A protein surface that mixes greasy and charged side chains poses a double problem: a partner must cover the nonpolar parts while accommodating the charges around them. The site considered here, on a PIN domain nuclease from Bacteroidota, was such a surface. Its largely helical face presented Tyr, Met, Leu, Ile and Phe side chains among aspartates and lysines. All structures and binding effects described here were computed, and none was measured.

The target had this sequence: MGSKILIDTNVAIGYIGNCLSIQSMSKMDNLLDAQYHLSVINKIELLGYPNLEKVEEIKFNLFVNHSIMHQIDNKTIEKTIDIRKKHRIKLPDAILAATCLVNGLDILTLNTKDFKNIKGLKVIQPDSI

The starting binder, a 63-residue minibinder, had this one: QEHKEELEEEKEEKLEKLEENAEELLEKLSKSGKSGGKMRYVLELVDIYYEIIEEYFDKLMKQ

Predicted complex (target, then binder):
Amino acid sequence: MGSKILIDTNVAIGYIGNCLSIQSMSKMDNLLDAQYHLSVINKIELLGYPNLEKVEEIKFNLFVNHSIMHQIDNKTIEKTIDIRKKHRIKLPDAILAATCLVNGLDILTLNTKDFKNIKGLKVIQPDSI
Amino acid sequence: QEHKEELEEEKEEKLEKLEENAEELLEKLSKSGKSGGKMRYVLELVDIYYEIIEEYFDKLMKQ
Repeated sequence: MGSKILIDTNVAIGYIGNCLSIQSMSKMDNLLDAQYHLSVINKIELLGYPNLEKVEEIKFNLFVNHSIMHQIDNKTIEKTIDIRKKHRIKLPDAILAATCLVNGLDILTLNTKDFKNIKGLKVIQPDSI
Repeated sequence: QEHKEELEEEKEEKLEKLEENAEELLEKLSKSGKSGGKMRYVLELVDIYYEIIEEYFDKLMKQ
């Protein structure tokens, strides 16, 4: 089974900043040598920070540019609408969930509660990889 | 004037250590063909080389 994991922004920030647990960092090391997925939402959140330090911007760009990037296409838009009708969920998170469902991806996140009970969505924490 | 010379020596020692650390990471990266951690090595190299560049810039522009 190839890597079918979309990485939530806070996990990416934690990895790049060496702020995850030792176990999580080690598992992420192996995951990131393979394929990993992002949404354009993750790119916007990572690179759109005001006054981002230059060294951090370089590292964030490397991380983003190496990913498999998913756009918000019509299928994703329709799935996002469906999720928002059924769940109390913030718009960015609904887009990530929809991206995963449309593309057959699992979501890797520190905030599993944000995504619980979304039918068909597998939610993984970094320690559980 | 003596404090200036001590500061320059400290900067030179720091730069030498940064360059040694960079060489170690480059060696690990060249050997990491099938082992994990390539992204982490690259991110660490970015931090080190960015600091090396800043130290050289300070050396050149402080006179």

The binder engaged mainly through its second helix and the preceding loop. The backbone of its Gly37 and Lys38 hydrogen-bonded to target Asp33, while its Met39, Leu43, Val46 and Tyr50 lay along the site. Binder Arg40 and Asp47 formed salt bridges with target Asp29 and Lys59, respectively. Each variant was made from the current lead, initially this design, and compared with it.

The first variant, Arg40→Leu, was predicted to bind far better and became the current lead. In the second helix, leucine kept arginine's backbone hydrogen bond to target Tyr15 and its packing against Met25 and Asp29, but gave up the salt bridge. Elsewhere, the binder's first helix became more involved: Glu12 and Leu15 reached target Lys54, and Glu19 met Ile58. Binder Asp47 also ceased to crowd target Glu56, although Met39 and Tyr50 lost some packing. The gain may have come from this broader reseating more than from leucine itself.

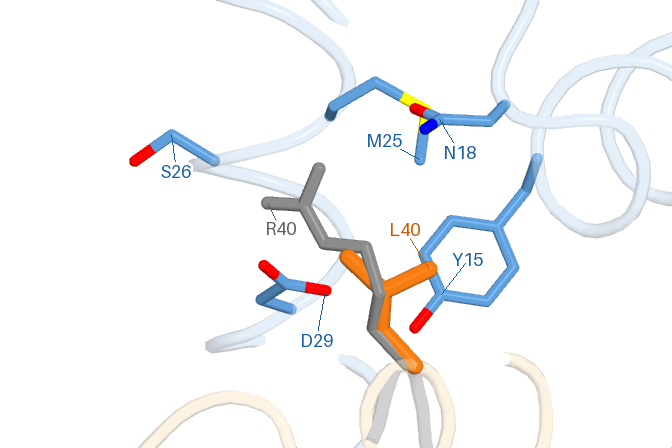
Arg40→Leu beside target Tyr15, Met25 and Asp29, with the old side chain in gray, the new one in orange and target residues in blue. In every panel, a dashed line is a polar contact in that particular model; the text follows the consensus of the predictions, so the two can differ.

Leu18→Arg was expected to be a far weaker binder. The leucine, in the first helix, had only grazed target Ile58, and the variant could not be placed on the target with confidence. So slight a contact hardly explained the loss; perhaps a charged side chain disturbed the packing between the binder's helices.

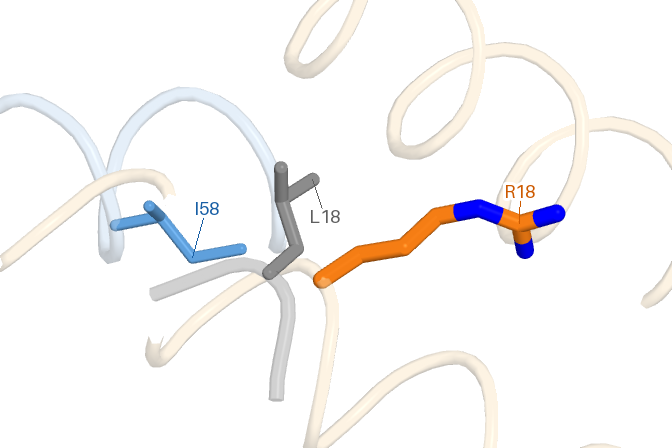
Leu18→Arg near target Ile58, with the variant laid onto the earlier design's pose.

The paired swaps Leu40→Ile/Val46→Ala were also predicted to bind far worse, and no reliable arrangement of the complex emerged. Leu40 had rested on target Met25 and Asp29, and Val46 on Ile58 and Lys59. Isoleucine branches closer to the backbone than leucine, while alanine covers less surface than valine. Either change might have loosened the second helix's fit, but their effects could not be separated.

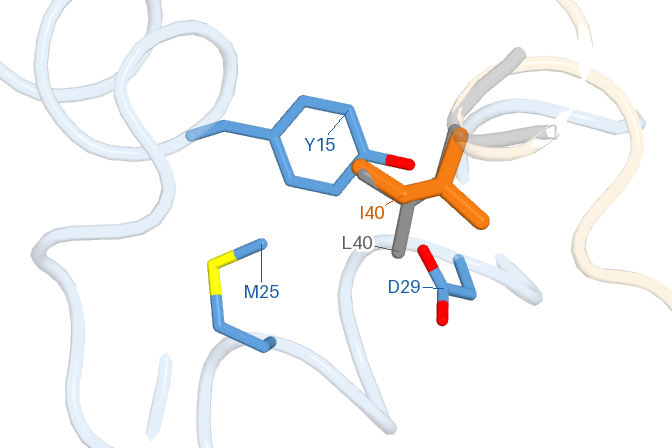
Leu40→Ile with target Tyr15, Met25 and Asp29.

With Ser35→Glu/Lys38→Gln, predicted binding was about unchanged, and the lead stayed as it was. Binder position 35, in the loop, only brushed target Asp33 in either form. Glutamine at 38 preserved lysine's packing and backbone hydrogen bond to that aspartate, which suggested that the contact did not depend on a positive charge.

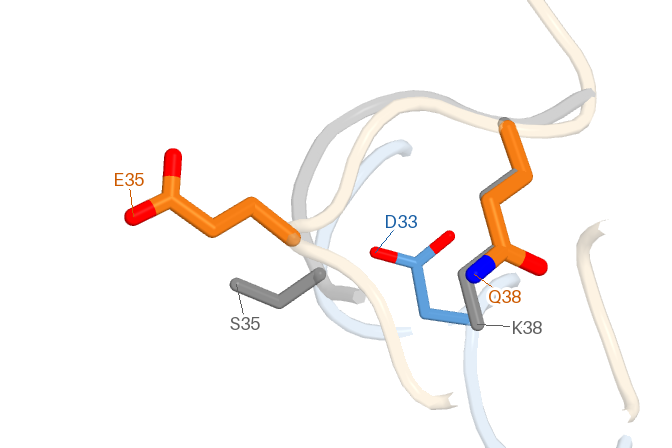
Ser35→Glu/Lys38→Gln beside target Asp33.

Glu23→Ser was expected to bind about as well as the lead. From the first helix, the glutamate had lain against target Leu62 and hydrogen-bonded to Asn65, whereas serine scarcely reached Leu62. The lost bond was apparently worth little, as is common where water can supply a substitute.

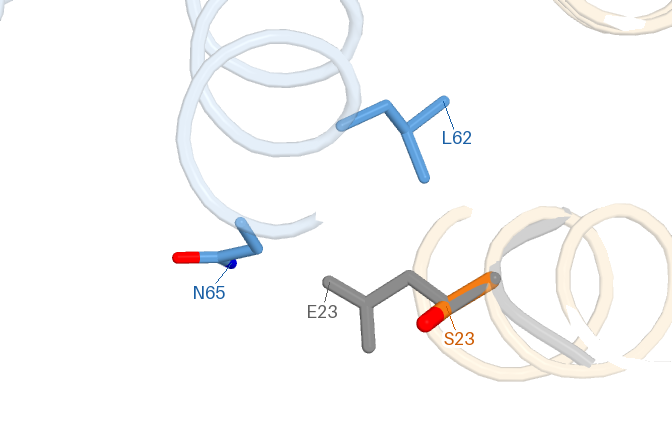
Glu23→Ser with target Leu62 and Asn65.

Leu26→Phe likewise made no appreciable difference to predicted binding. Both side chains leaned from the first helix onto target His66. With the larger ring in place, binder Glu23 and Glu27 gained contact with His66 while Ser30 and Met39 lost it, and Met39 replaced Ala22 against target Leu62. These exchanges seemed to cancel, and the swap was not kept.

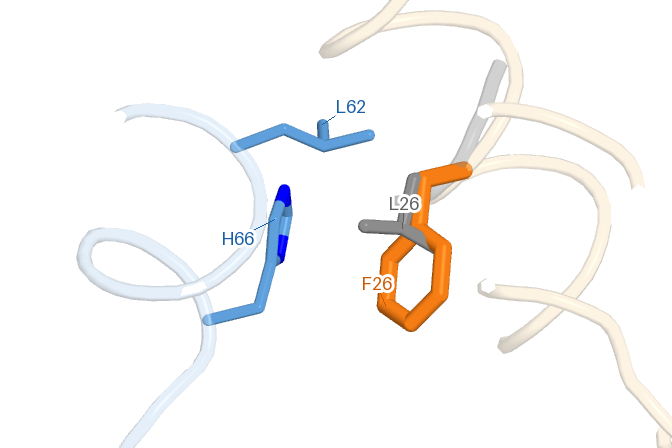
Leu26→Phe with target Leu62 and His66.

The variant Met39→Val/Leu43→Lys was expected to be a much weaker binder. In the lead, Met39 had nestled among target Tyr15, Phe63 and His66, and Leu43 against Ile16 and Lys59. The variant had no dependable bound position. Valine may have been too short, and lysine would have brought a charge onto nonpolar surface beside another lysine, but neither swap could be blamed alone.

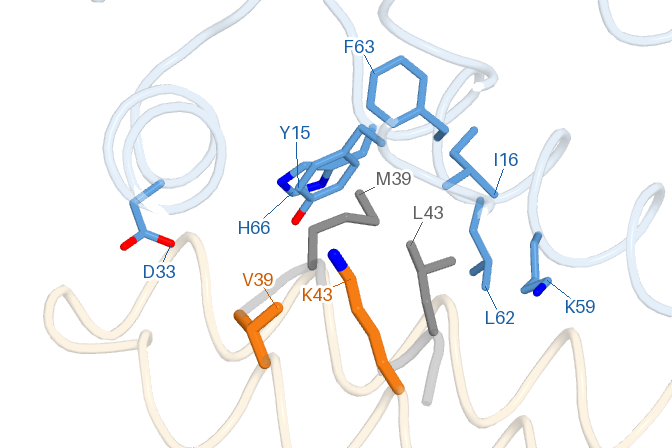
Met39→Val/Leu43→Lys, laid onto the earlier design's pose, with target residues including Tyr15, Ile16, Lys59, Phe63 and His66.

For Glu12→Lys, the prediction was far worse binding, again without a trustworthy placement. The glutamate, in the first helix, had formed a salt bridge with target Lys54. Reversing its charge plausibly turned attraction into repulsion at that end of the interface.

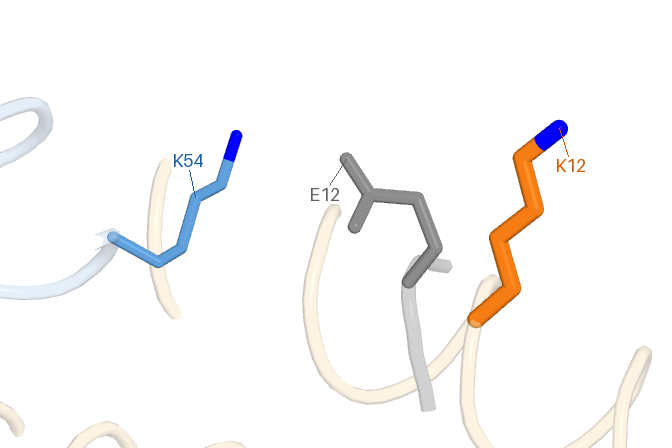
Glu12→Lys near target Lys54, with the variant laid onto the earlier design's pose.

Met39→Gln was predicted to bind much worse. Glutamine still touched target Tyr15 but lost methionine's contacts with Phe63 and His66. Because the two side chains are similar in length, polarity was the likely cause: an amide is costly to strip of water and gains little among aromatic rings.

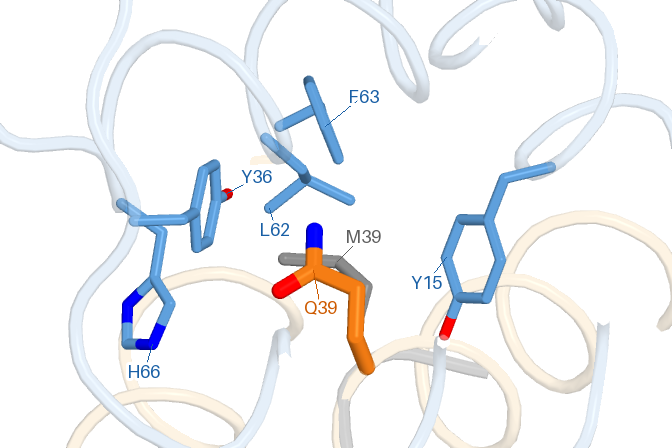
Met39→Gln with target Tyr15, Phe63 and His66.

Met39→Leu was expected to be neither a stronger nor a weaker binder. Leucine retained target Tyr15 and Phe63 and exchanged His66 for Leu32 and Tyr36, while binder Leu40 gained packing on Tyr15. Together with the glutamine result, this suggested that the pocket needed a sizeable nonpolar occupant but allowed some freedom of shape. The lead retained methionine.

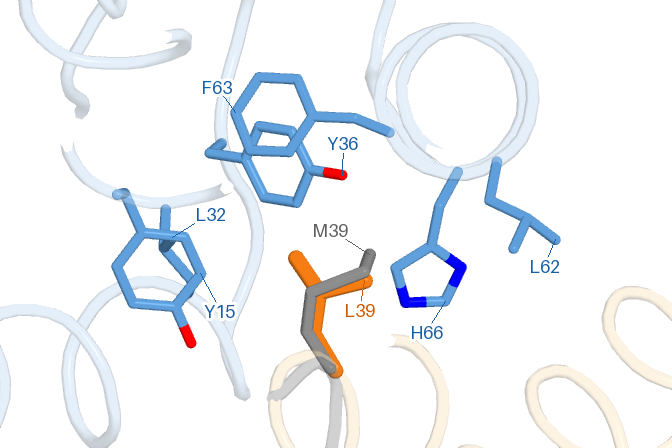
Met39→Leu among target Tyr15, Leu32, Tyr36, Phe63 and His66.

Glu8→Leu/Asp58→Ala was predicted to bind better, and both swaps passed into the current lead. Neither binder position, 8 in the first helix or 58 in the second, made lasting contact with the target before or after, so contacts offered no explanation. Replacing acids with helix-favoring residues may have steadied the fold or eased its heavy negative charge, though each swap's share was unknown.

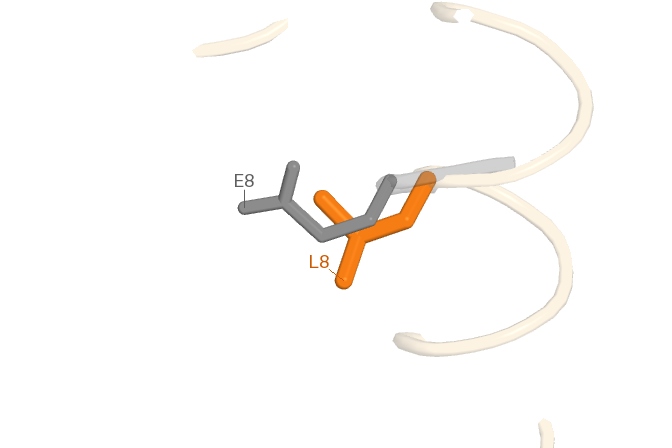
Glu8→Leu, with no target residue near enough to be drawn.

Lys38→Glu was expected to be a weaker binder than this new lead. Lysine's packing and backbone hydrogen bond to target Asp33 disappeared, leaving carboxylate close to carboxylate. Since neutral glutamine had been tolerated here in an earlier pair of swaps, the penalty probably came from adding a negative charge more than from removing a positive one.

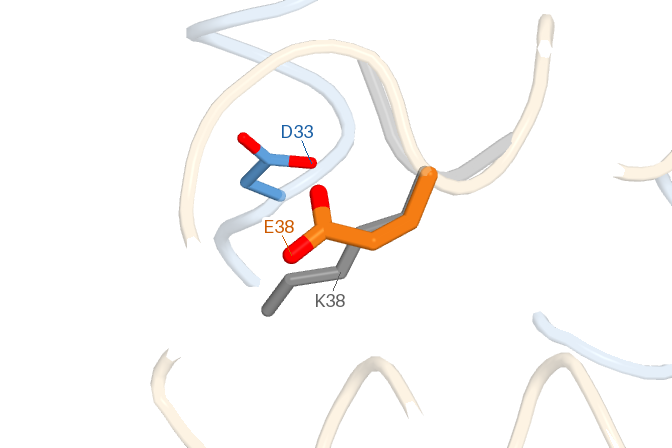
Lys38→Glu beside target Asp33.

Predicted binding was far worse for Leu26→Met. Leucine had rested on target His66, but the methionine variant gave no convincing complex to inspect. Phenylalanine had been accepted at this position, so nonpolar character alone seemed insufficient. A slender, flexible chain may have supported the local packing less well than a branched or aromatic one.

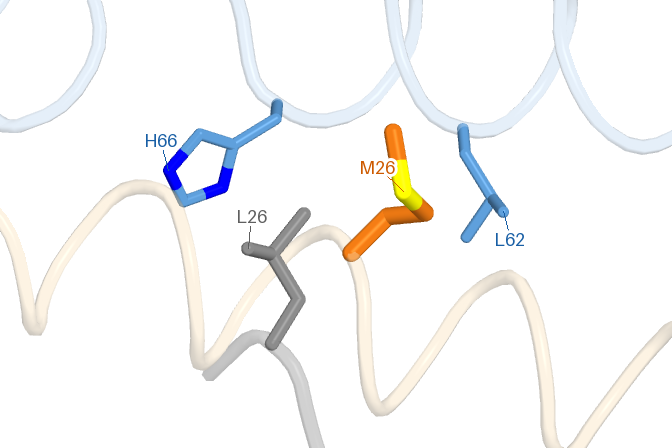
Leu26→Met near target Leu62 and His66, with the variant laid onto the earlier design's pose.

Leu40→Arg, which undid the first swap, was predicted to bind better and became the current lead. In the preceding lead, leucine had contacted target Tyr15 and Met25 but no longer Asp29. Arginine kept those contacts and restored both packing and a salt bridge with Asp29. The opposite outcomes at this position suggested a dependence on background: with Leu8 and Ala58 present, the binder could apparently enjoy the salt bridge while keeping its first helix engaged.

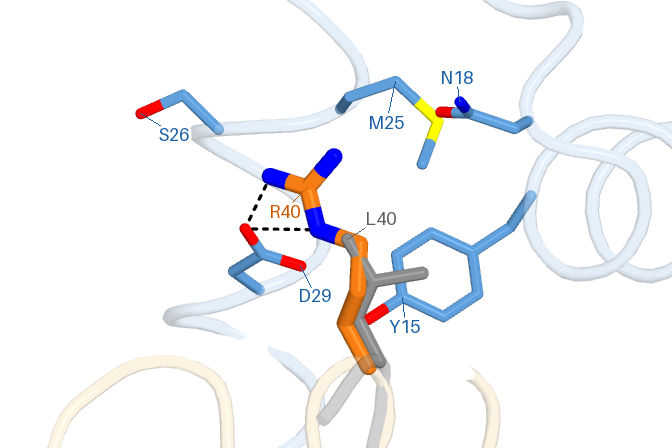
Leu40→Arg beside target Tyr15, Met25 and Asp29.

Glu23→Ala left expected binding essentially level and was not adopted. Like serine before it, alanine gave up the hydrogen bond to target Asn65 and made only glancing contact with Leu62. This reinforced the inference that the binder's glutamate there was dispensable.

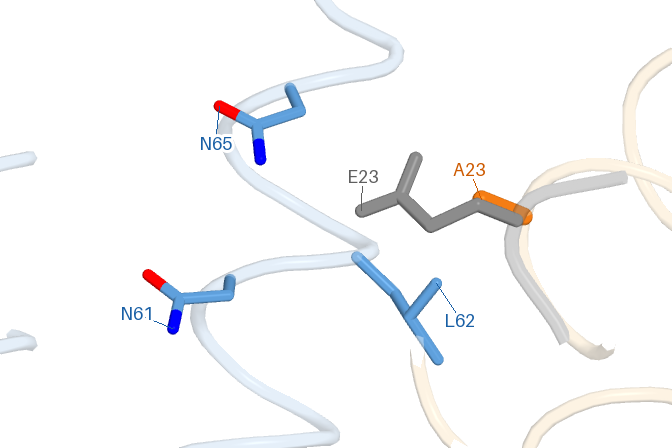
Glu23→Ala with target Asn61, Leu62 and Asn65.

Leu29→Met was predicted to bind far worse. Neither side chain at this first-helix position touched the target consistently, yet binder Leu15 lost target Lys54, and Glu19 lost Ile58 and Asn61. Binder Tyr50 regained Ile58, but Asp47 again approached the like-charged target Glu56. This partial return to the starting arrangement suggested that Leu29 helped hold the helices in position from within the binder.

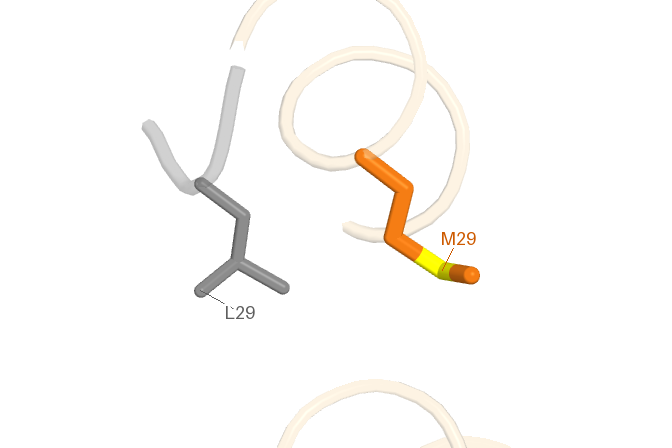
Leu29→Met, with the old binder laid onto the new pose and no target residue near enough to be drawn.

The best design overall was the lead that regained Arg40. It differed from the start only by Glu8→Leu/Asp58→Ala, yet it was predicted to bind far better, with a confidently modelled interface involving both helices.

Its sequence was: QEHKEELLEEKEEKLEKLEENAEELLEKLSKSGKSGGKMRYVLELVDIYYEIIEEYFAKLMKQ

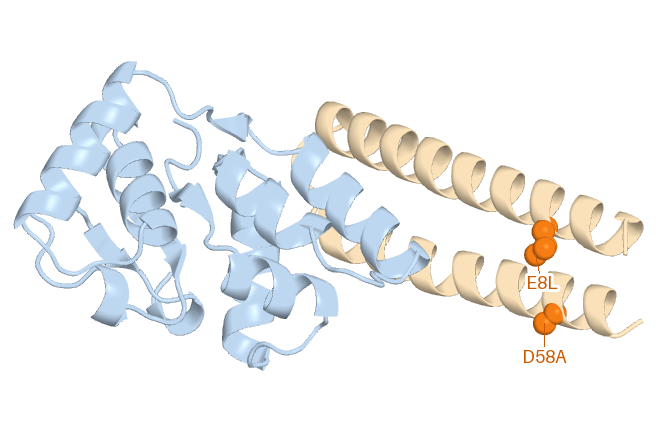
The final complex, with the target in pale blue, the binder in pale orange and the side chains that differ from the start as orange spheres.

The predictions favored a nonpolar center on the binder's second helix: methionine or leucine at 39 against target Phe63 and its neighbors, with Leu43 and Val46, each varied only in a paired swap, covering Ile16, Ile58 and Lys59. Around it, they favored backbone hydrogen bonds from binder residues 36–38 to target Asp33, and leucine or phenylalanine at 26 against His66. Binder Arg40 suited target Asp29 once Leu8 and Ala58 were present, while Asp47 paired with Lys59 throughout the lead's start and finish, though it was never varied. Binder positions 23 and 35 appeared permissive. The changes to avoid were a polar side chain at 39, an acid at 38 facing target Asp33, lysine at 12 facing target Lys54, arginine at 18, and methionine at 26 or 29. Positions with little or no target contact mattered too, probably because they shaped how the helices met the site.